# A nanobody against UPF0125 protein NCTC12871_01173

Target, UPF0125 protein NCTC12871_01173 from Pseudomonadota: MSDIRITIAYALPKRHFLKSYTVSEGTTVEEAILHSKLLEKFPNIDLHKNKVGIFSRPVTLKDTVNNGDRIEIYRPLLADPREIRRQRAKEQAMNS

Starting nanobody, numbered sequentially along the chain: QVQLVESGGGLVQAGGSLKVSCAASGRISSSNPMAWFRQAPGKEREFVSGIVGGYSTHYADSVKGRFTISRDNTKNTVSLQMDSLKPEDTAVYYCAAAAEFVPPSEWEKLMDYWGQGTQVTVSS

A model of the two together, with the target as the first chain:
């Protein structure tokens, strides 16, 4: 299997995460995110809630990535005021 | 240290179904893969199926469409539903897990924990 290069982007209120990784051809969006260890760095990301895209096109976690893709992790839509407050507190602590 | 215990093996007729399960003694993060391997007499151990995360399931070509892997993170259990069983599926089935994320291409090489196996026998 050939290695490919991909980029993962996660925009935060005060800053953004943007890093490139080498993964194997055939890697899925979910596997690329797990490989990056981004979930350890940003525990508020929940792949059941956060939507993902590639070059602003929505994709699923099961879709394979291609060489040169930029995977984008979107912040979830929060309608509950208590959850919005909780999410902002988590993002504040991680960005300080 | 995590201990893995397989269960659910047995004797089944060709065309039948069987479910094998694997329970872990401690918590294994969903980011860490769990997988099933099998070894038939006189053959090398081979990958059957594996799962990582919530959506990333992988199958050997020989079992695609017949076997379904699932994982219950609440119970630290991985299961393999085996349908349309053939005599060629007869083997000892081993559960395996990694202590960290391992990409699927490396699962055959980099599993850290192994169960003792459960016998599955498919009669013709």
């Amino acid at each position: 299997m050939s290695d490919i290069r991909i980029t993962i982007a996660y925009a935060l209120p005060k800053r953004h995460f943007l890093k490139s990784y080498t993964v194997s051809e055939g890697t899925t969006v979910e596997e690329a995110i797990l490989h990056s260890k981004l979930l350890e760095k940003f525990p508020n990301i929940d792949l059941h809630k956060n939507k993902v895209g590639i070059f602003s096109r929505p994709v699923t976690l099961k879709d394979t990535v291609n060489n040169g893709d930029r995977i984008e992790i979107y912040r979830p839509l929060l309608a509950d005021p208590r959850e919005i407050r909780r999410q902002r507190a988590k993002e504040q602590a991680m960005n300080s | 240290q995590v201990q893995l215990v397989e269960s659910g093996g047995g004797l089944v007729q060709a065309g039948g179904s069987l479910k094998v399960s694997c329970a872990a003694s401690g918590r294994i993060s969903s980011s860490n893969p769990m997988a099933w391997f099998r070894q038939a007499p006189g053959k090398e151990r081979e990958f059957v199926s594996g799962i990582v995360g919530g959506y990333s399931t992988h199958y050997a070509d020989s079992v695609k469409g017949r076997f379904t892997i699932s994982r219950d993170n609440t119970k630290n259990t991985v299961s393999l539903q085996m349908d349309s069983l053939k005599p060629e599926d007869t083997a000892v089935y081993y559960c395996a897990a990694a202590a960290e994320f391992v990409p699927p291409s490396e699962w055959e090489k980099l599993m850290d924990y192994w169960g003792q196996g459960t016998q599955v026998t498919v009669s013709s």

All structures and binding outcomes here are computed predictions, not laboratory measurements.

## The aromatic residues of CDR2 and CDR3

Q: Does Y55M/F101V improve binding over the starting design, our first reference?

A: No, it is a predicted regression. The changes remove aromatic rings from the binder's CDR2 and CDR3. Neither design settles into a reliable pose, so contacts cannot explain the difference.

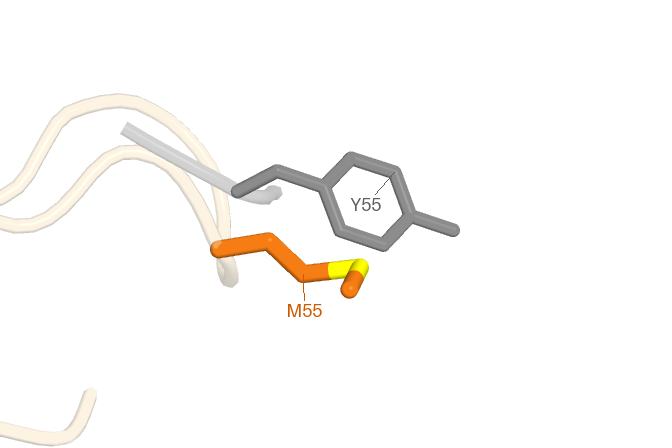
Y55M, with the old binder overlaid on the new pose, old side chain gray and new orange; target residues, blue in these close-ups, are too distant to appear. These views use one predicted model apiece and draw its polar contacts as dashes; the text goes by what most predictions agree on, which may be fewer bonds.

Q: Does F101Y weaken the interaction?

A: No, the predicted interaction tightens, and this becomes the reference. A credible pose emerges, with binder Y101 resting against L34 and H35 on a target helix. Tyrosine keeps the ring and adds a hydroxyl, which may suit a surface that is partly greasy and partly polar.

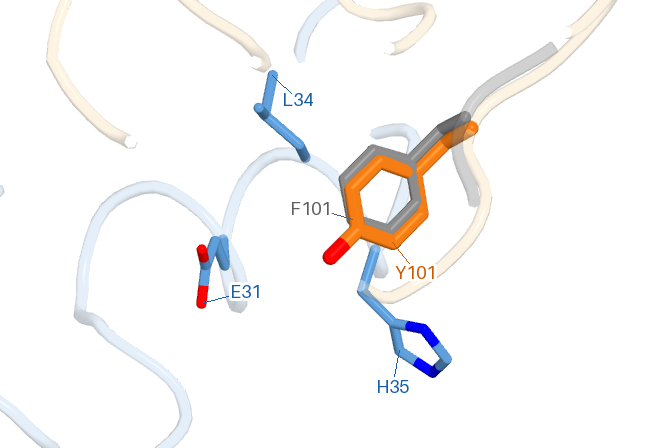
F101Y beside target E31, L34 and H35.

## CDR3 and the target's N-terminal region

Q: Is the P104F/S105W variant a stronger binder?

A: No, it is predicted to be much weaker. In the reference, binder P104 lies against target E31, while S105 grazes target M1 and S24. With both enlarged, the pose becomes uncertain.

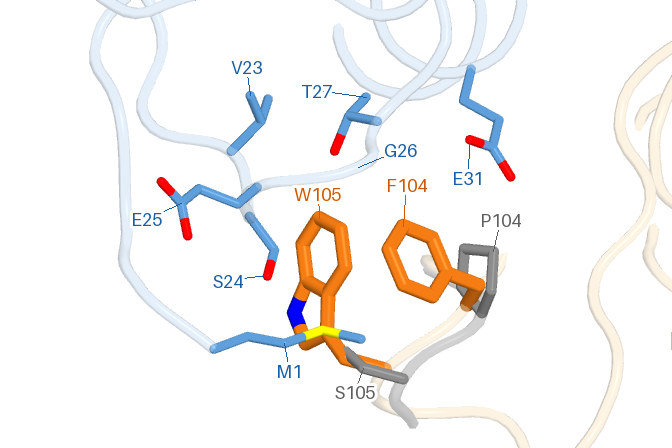
P104F/S105W near target M1, V23 through T27, and E31.

Q: Does S105W alone represent an improvement?

A: No, the prediction is a large regression. Serine's light touch on target M1 and S24 gives way to no dependable pose. Tryptophan may be hard to accommodate with the loop as it currently sits.

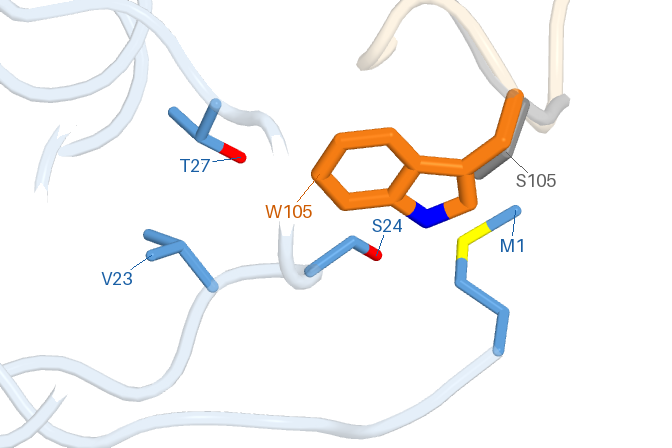
S105W overlaid on the earlier pose, with target M1, V23, S24 and T27.

Q: Does P104F alone weaken the interaction?

A: No, predicted binding is essentially unaffected, and the reference stays. The phenylalanine only brushes target E31, where proline packed, but binder V52 now settles against that glutamate. The loss and gain may cancel.

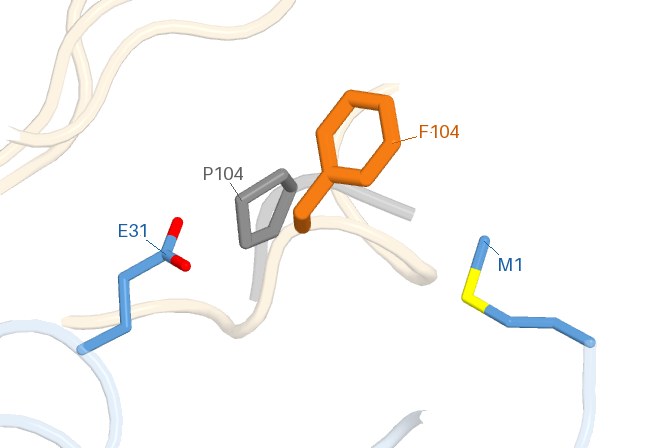
P104F with target M1 and E31.

## Around target E30 and L34

Q: Does S31N/V52Y make a stronger binder?

A: No, a far weaker one is predicted. Binder S31 in CDR1 skims target L34 and L39, and V52 in CDR2 skims target E30, E31 and L34. The variant has no trustworthy pose. Crowding is plausible, but neither change can be singled out.

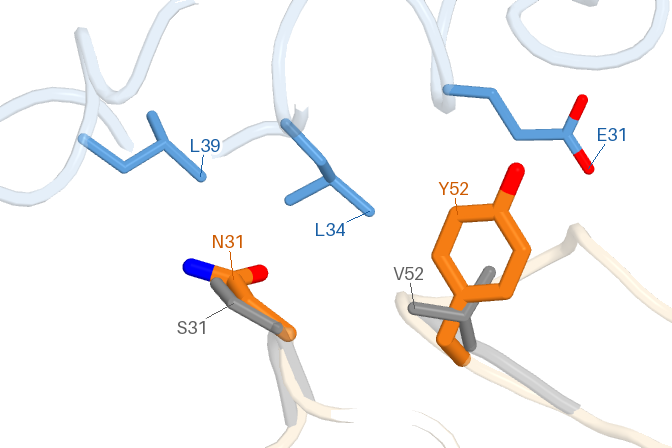
S31N/V52Y overlaid on the earlier pose, with target E31, L34 and L39.

Q: Is Y55L an improvement?

A: No, computed binding is neither better nor worse, so tyrosine stays. Leucine keeps the backbone hydrogen bond to target E30 and the packing on target L61 and K62. It gives up packing on target E30 and H48, and a hydrogen bond to H48, apparently at little cost in this reference.

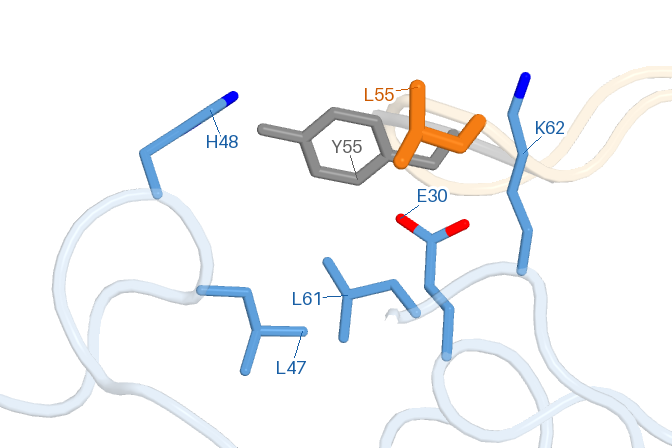
Y55L among target E30, L47, H48, L61 and K62.

Q: Does G53Y weaken the interaction?

A: Yes, the modelled interaction weakens sharply. Binder G53 sits just within reach of target E30 and L34, and tyrosine leaves the pose unresolved. There may be no room for a ring, or CDR2 may need glycine's backbone freedom.

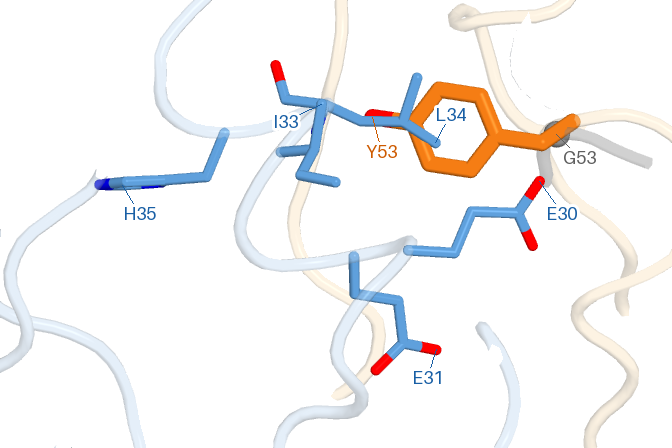
G53Y overlaid on the earlier pose, with target E30, E31, I33, L34 and H35.

Q: Is the G54E/P104F variant a stronger binder?

A: Yes, it is predicted to be stronger, and both changes enter the reference. Binder E54 keeps glycine's backbone hydrogen bond to target E30 and adds one to target H48, a natural partner for a carboxylate. Binder Y55 stops packing on that histidine.

At binder position 104, packing moves from target E31 to M1, and V52 closes against E31. Since P104F alone was neutral, G54E probably supplies the gain, by itself or together with the phenylalanine.

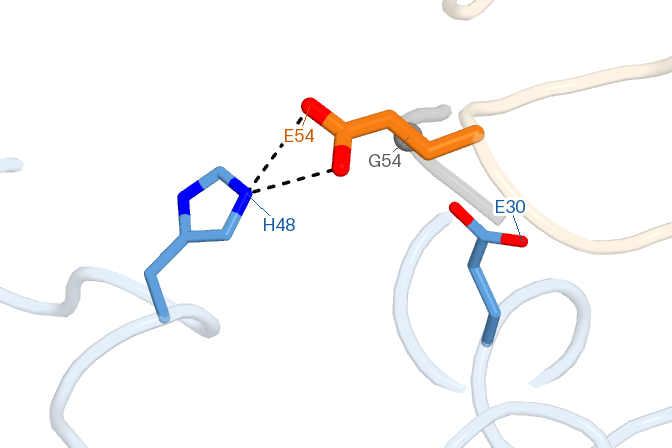
G54E with target E30 and H48.

Q: Does E54Q/Y101V improve binding?

A: No, a large regression is predicted. The binder loses both the charge beside target H48 and the ring against target L34 and H35, and no convincing pose remains. Either loss could be responsible.

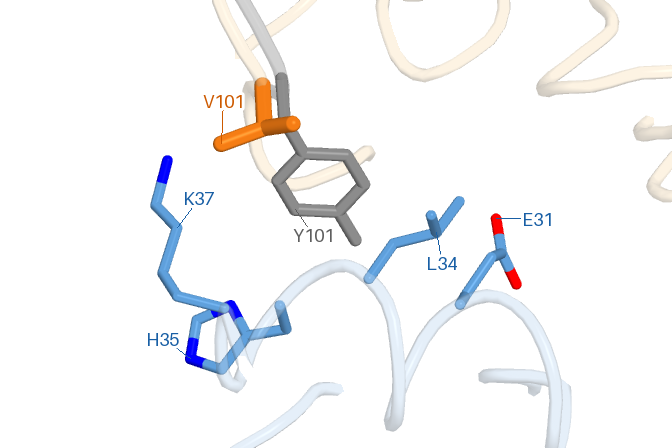
Y101V overlaid on the earlier pose, with target E31, L34, H35 and K37.

Q: With E54 and F104 in place, does G53Y weaken the interaction?

A: Yes, the predicted loss is again large. Glycine's faint contact with target E30 and L34 gives way to an uncertain pose. The repeat suggests a constraint local to this turn of CDR2.

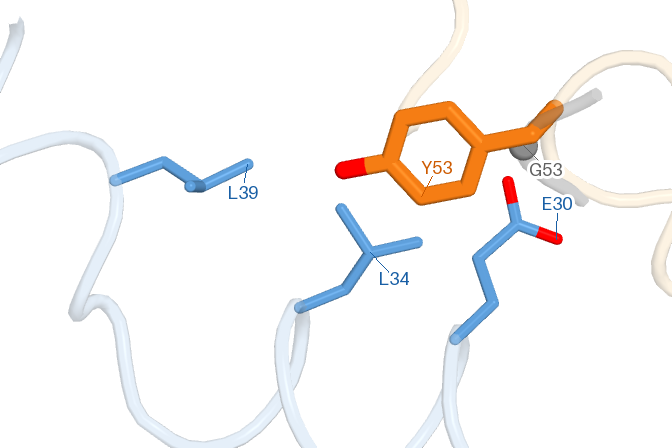
G53Y overlaid on the earlier pose, with target E30, L34 and L39.

Q: Does Y101P give a stronger binder?

A: No, it is expected to bind far more weakly. Proline removes the aromatic face that covers target L34 and H35, and it restricts the CDR3 backbone. Either effect could explain why the pose is no longer well defined.

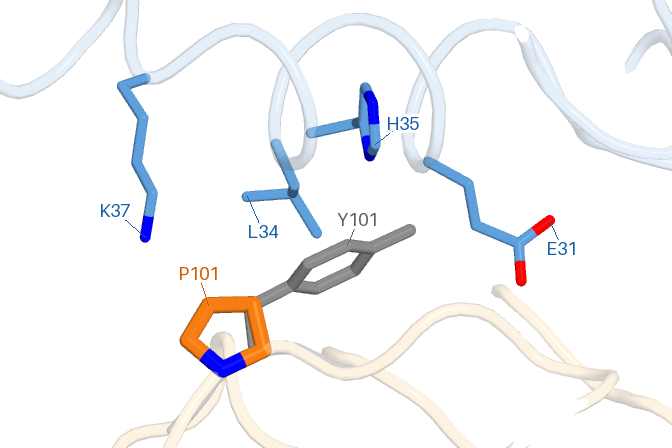
Y101P overlaid on the earlier pose, with target E31, L34, H35 and K37.

## CDR3 and the strand at target S24

Q: Is S105W an improvement on the present reference?

A: Yes, a predicted improvement, and it is carried forward. Where serine lay against target M1, tryptophan spreads across target V23, S24 and H35. Binder P103 also meets target H35, and F104 gains target S24 and G26.

This change cost the pose earlier, even alongside P104F. The only difference from that double variant is binder E54, which may anchor the complex well enough for CDR3 to accommodate the large ring.

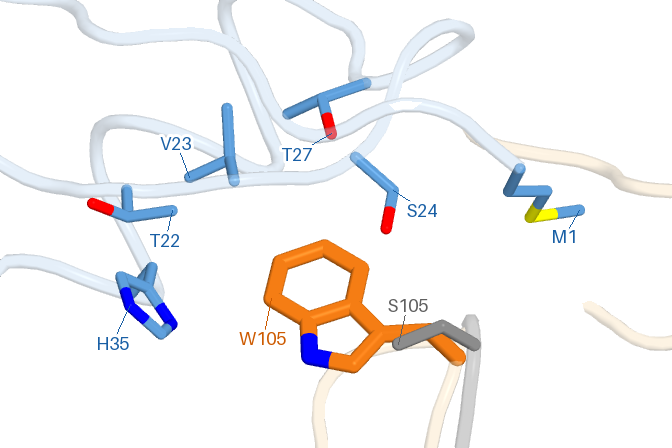
S105W with target M1, T22, V23, S24, T27 and H35.

Q: Does W105N/L110K weaken the interaction?

A: No, the computed interaction tightens, making this the reference. Binder N105 lets go of target V23 and H35 but stays against S24 and hydrogen bonds to it, a good match of small polar groups. Binder P103 leaves target H35, while Y101 gains a hydrogen bond to the backbone of target E31.

Binder position 110 makes no lasting target contact as leucine or lysine. It could still influence the loop, so the credit cannot go to asparagine alone.

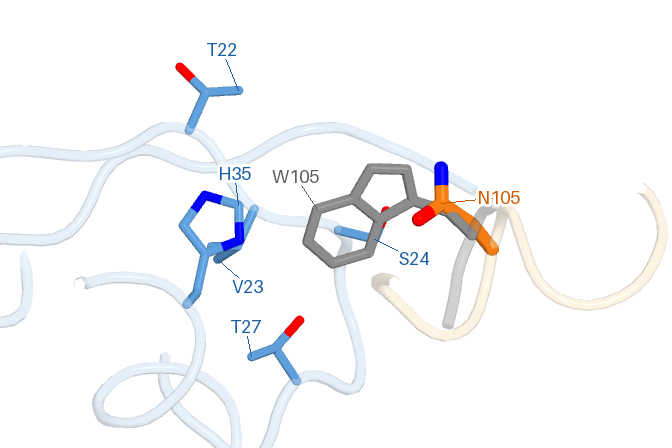
W105N with target T22, V23, S24, T27 and H35.

Q: Is the N105T variant a stronger binder?

A: No, it is predicted to bind about as well, and asparagine stays. Threonine loses the hydrogen bond to target S24 and only grazes that residue, which suggests the bond is dispensable.

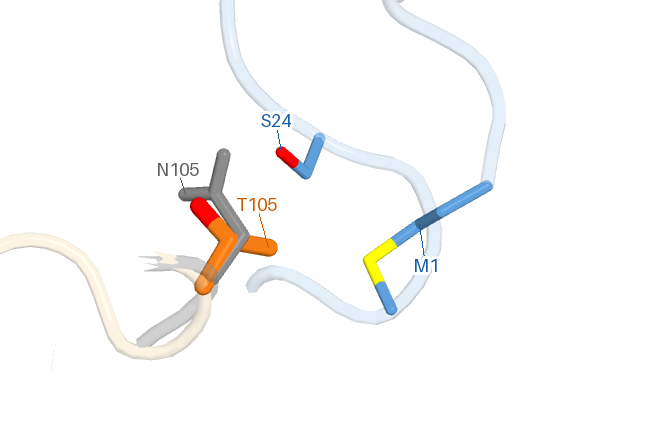
N105T with target M1 and S24.

## CDR2 and the helix at target E30 and E31

Q: Does G53H/E54H represent an improvement?

A: No, the prediction is a steep regression, with no reliable pose. The variant puts a ring in glycine's place near target E30 and L34, and removes the glutamate that hydrogen bonds to and rests on target H48. Crowding at binder position 53 would fit the G53Y trials, but the two changes are not separated.

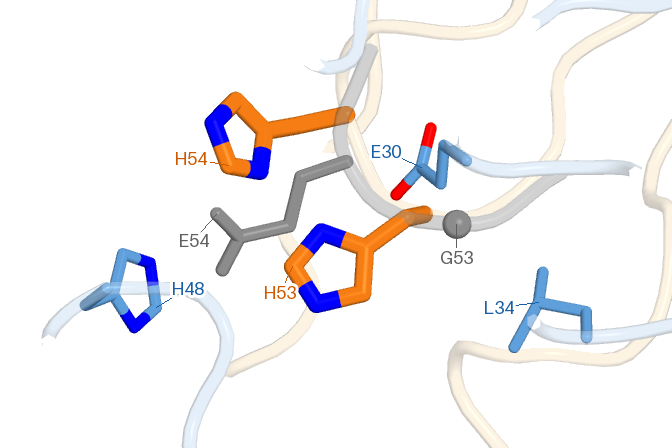
G53H/E54H overlaid on the earlier pose, with target E30, L34 and H48.

Q: Does H58Y weaken the interaction?

A: Yes, predicted binding falls a long way. Like histidine, tyrosine packs against target E31 and hydrogen bonds to it. The losses lie elsewhere: binder S56 stops packing on target T28, F104 leaves target M1, and Y101 loses its bond to the target E31 backbone. The longer side chain may keep its own partner by nudging both loops out of position.

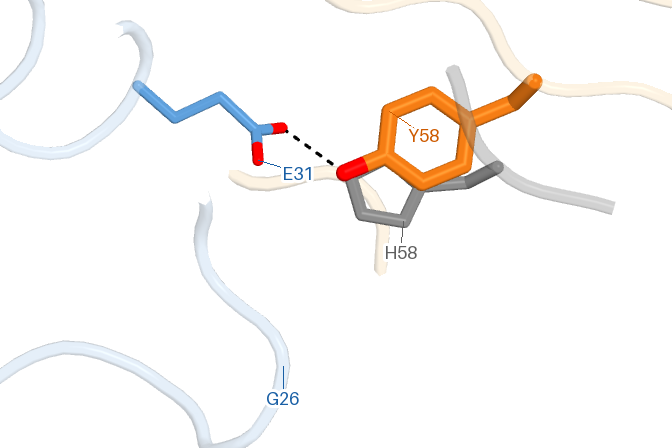
H58Y with target G26 and E31.

Q: Does Y55L make the current reference a stronger binder?

A: No, it is predicted to be weaker. Leucine again keeps the backbone hydrogen bond to target E30 and the packing on target L61 and K62, but loses the ring's packing on E30. That contact may matter more now, though the contacts do not show why the change was neutral before.

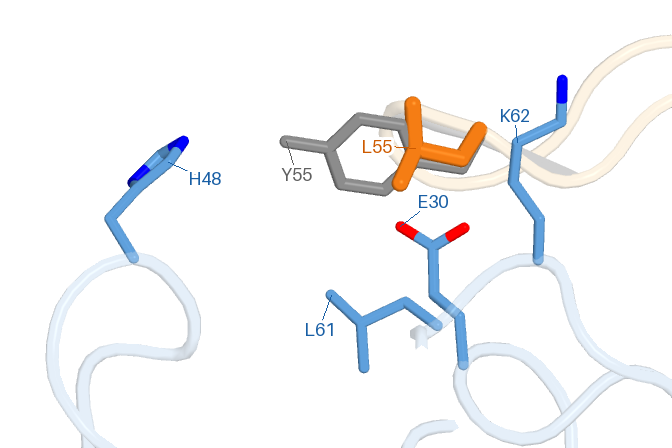
Y55L among target E30, H48, L61 and K62.

Q: Is V52M/F104Y an improvement?

A: No, it is a large predicted regression. Binder V52 fits against target E31, and F104 lies across target M1, S24, G26 and T27. With both side chains lengthened, the pose becomes doubtful. Either could be overfilling its site.

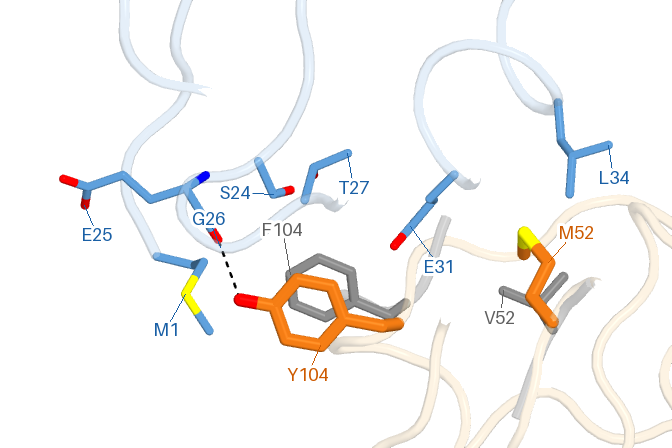
V52M/F104Y with target M1, S24 through T27, E31 and L34.

## What this target wants

The best design overall is the reference reached with W105N/L110K, which carries G54E/F101Y/P104F/S105N/L110K relative to the start. Its predicted binding is far better than the starting design's, with moderate confidence in the interface.

Final sequence: QVQLVESGGGLVQAGGSLKVSCAASGRISSSNPMAWFRQAPGKEREFVSGIVGEYSTHYADSVKGRFTISRDNTKNTVSLQMDSLKPEDTAVYYCAAAAEYVPFNEWEKKMDYWGQGTQVTVSS

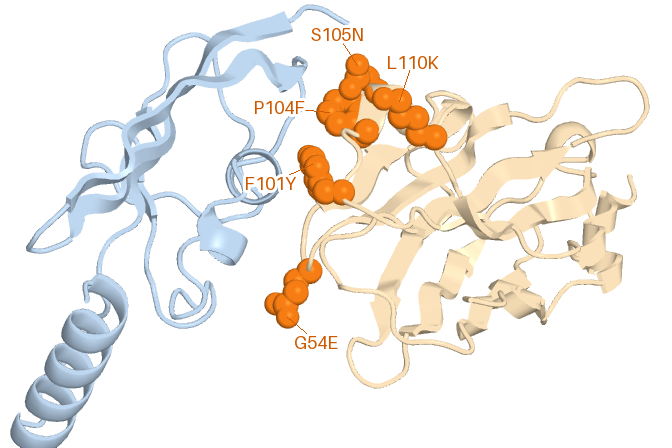
The final complex, target pale blue and binder pale orange, with side chains that differ from the start as orange spheres.

The predictions favor a CDR2 that meets target E30 and E31 with hydrogen bonds and compact side chains. Binder positions 54 to 56 make backbone hydrogen bonds to E30, while S56 also bonds to target T28, and V52 and H58 sit against E31. Glutamate at binder position 54 suits target H48, and tyrosine at 55 covers target E30, L61 and K62.

In CDR3, they favor tyrosine at 101 against target L34 and H35, and phenylalanine at 104 over target M1 and the S24 to T27 stretch. With K110 present, a small polar residue at 105, asparagine or threonine, suffices beside target S24.

They argue against a ring at binder position 53, tyrosine at 58 and loss of the ring at 101. Enlarging V52 also looks risky, though it was only tried alongside other changes. The effects of S105W and Y55L depend on the rest of the binder, so a change is worth retesting once the reference has moved on.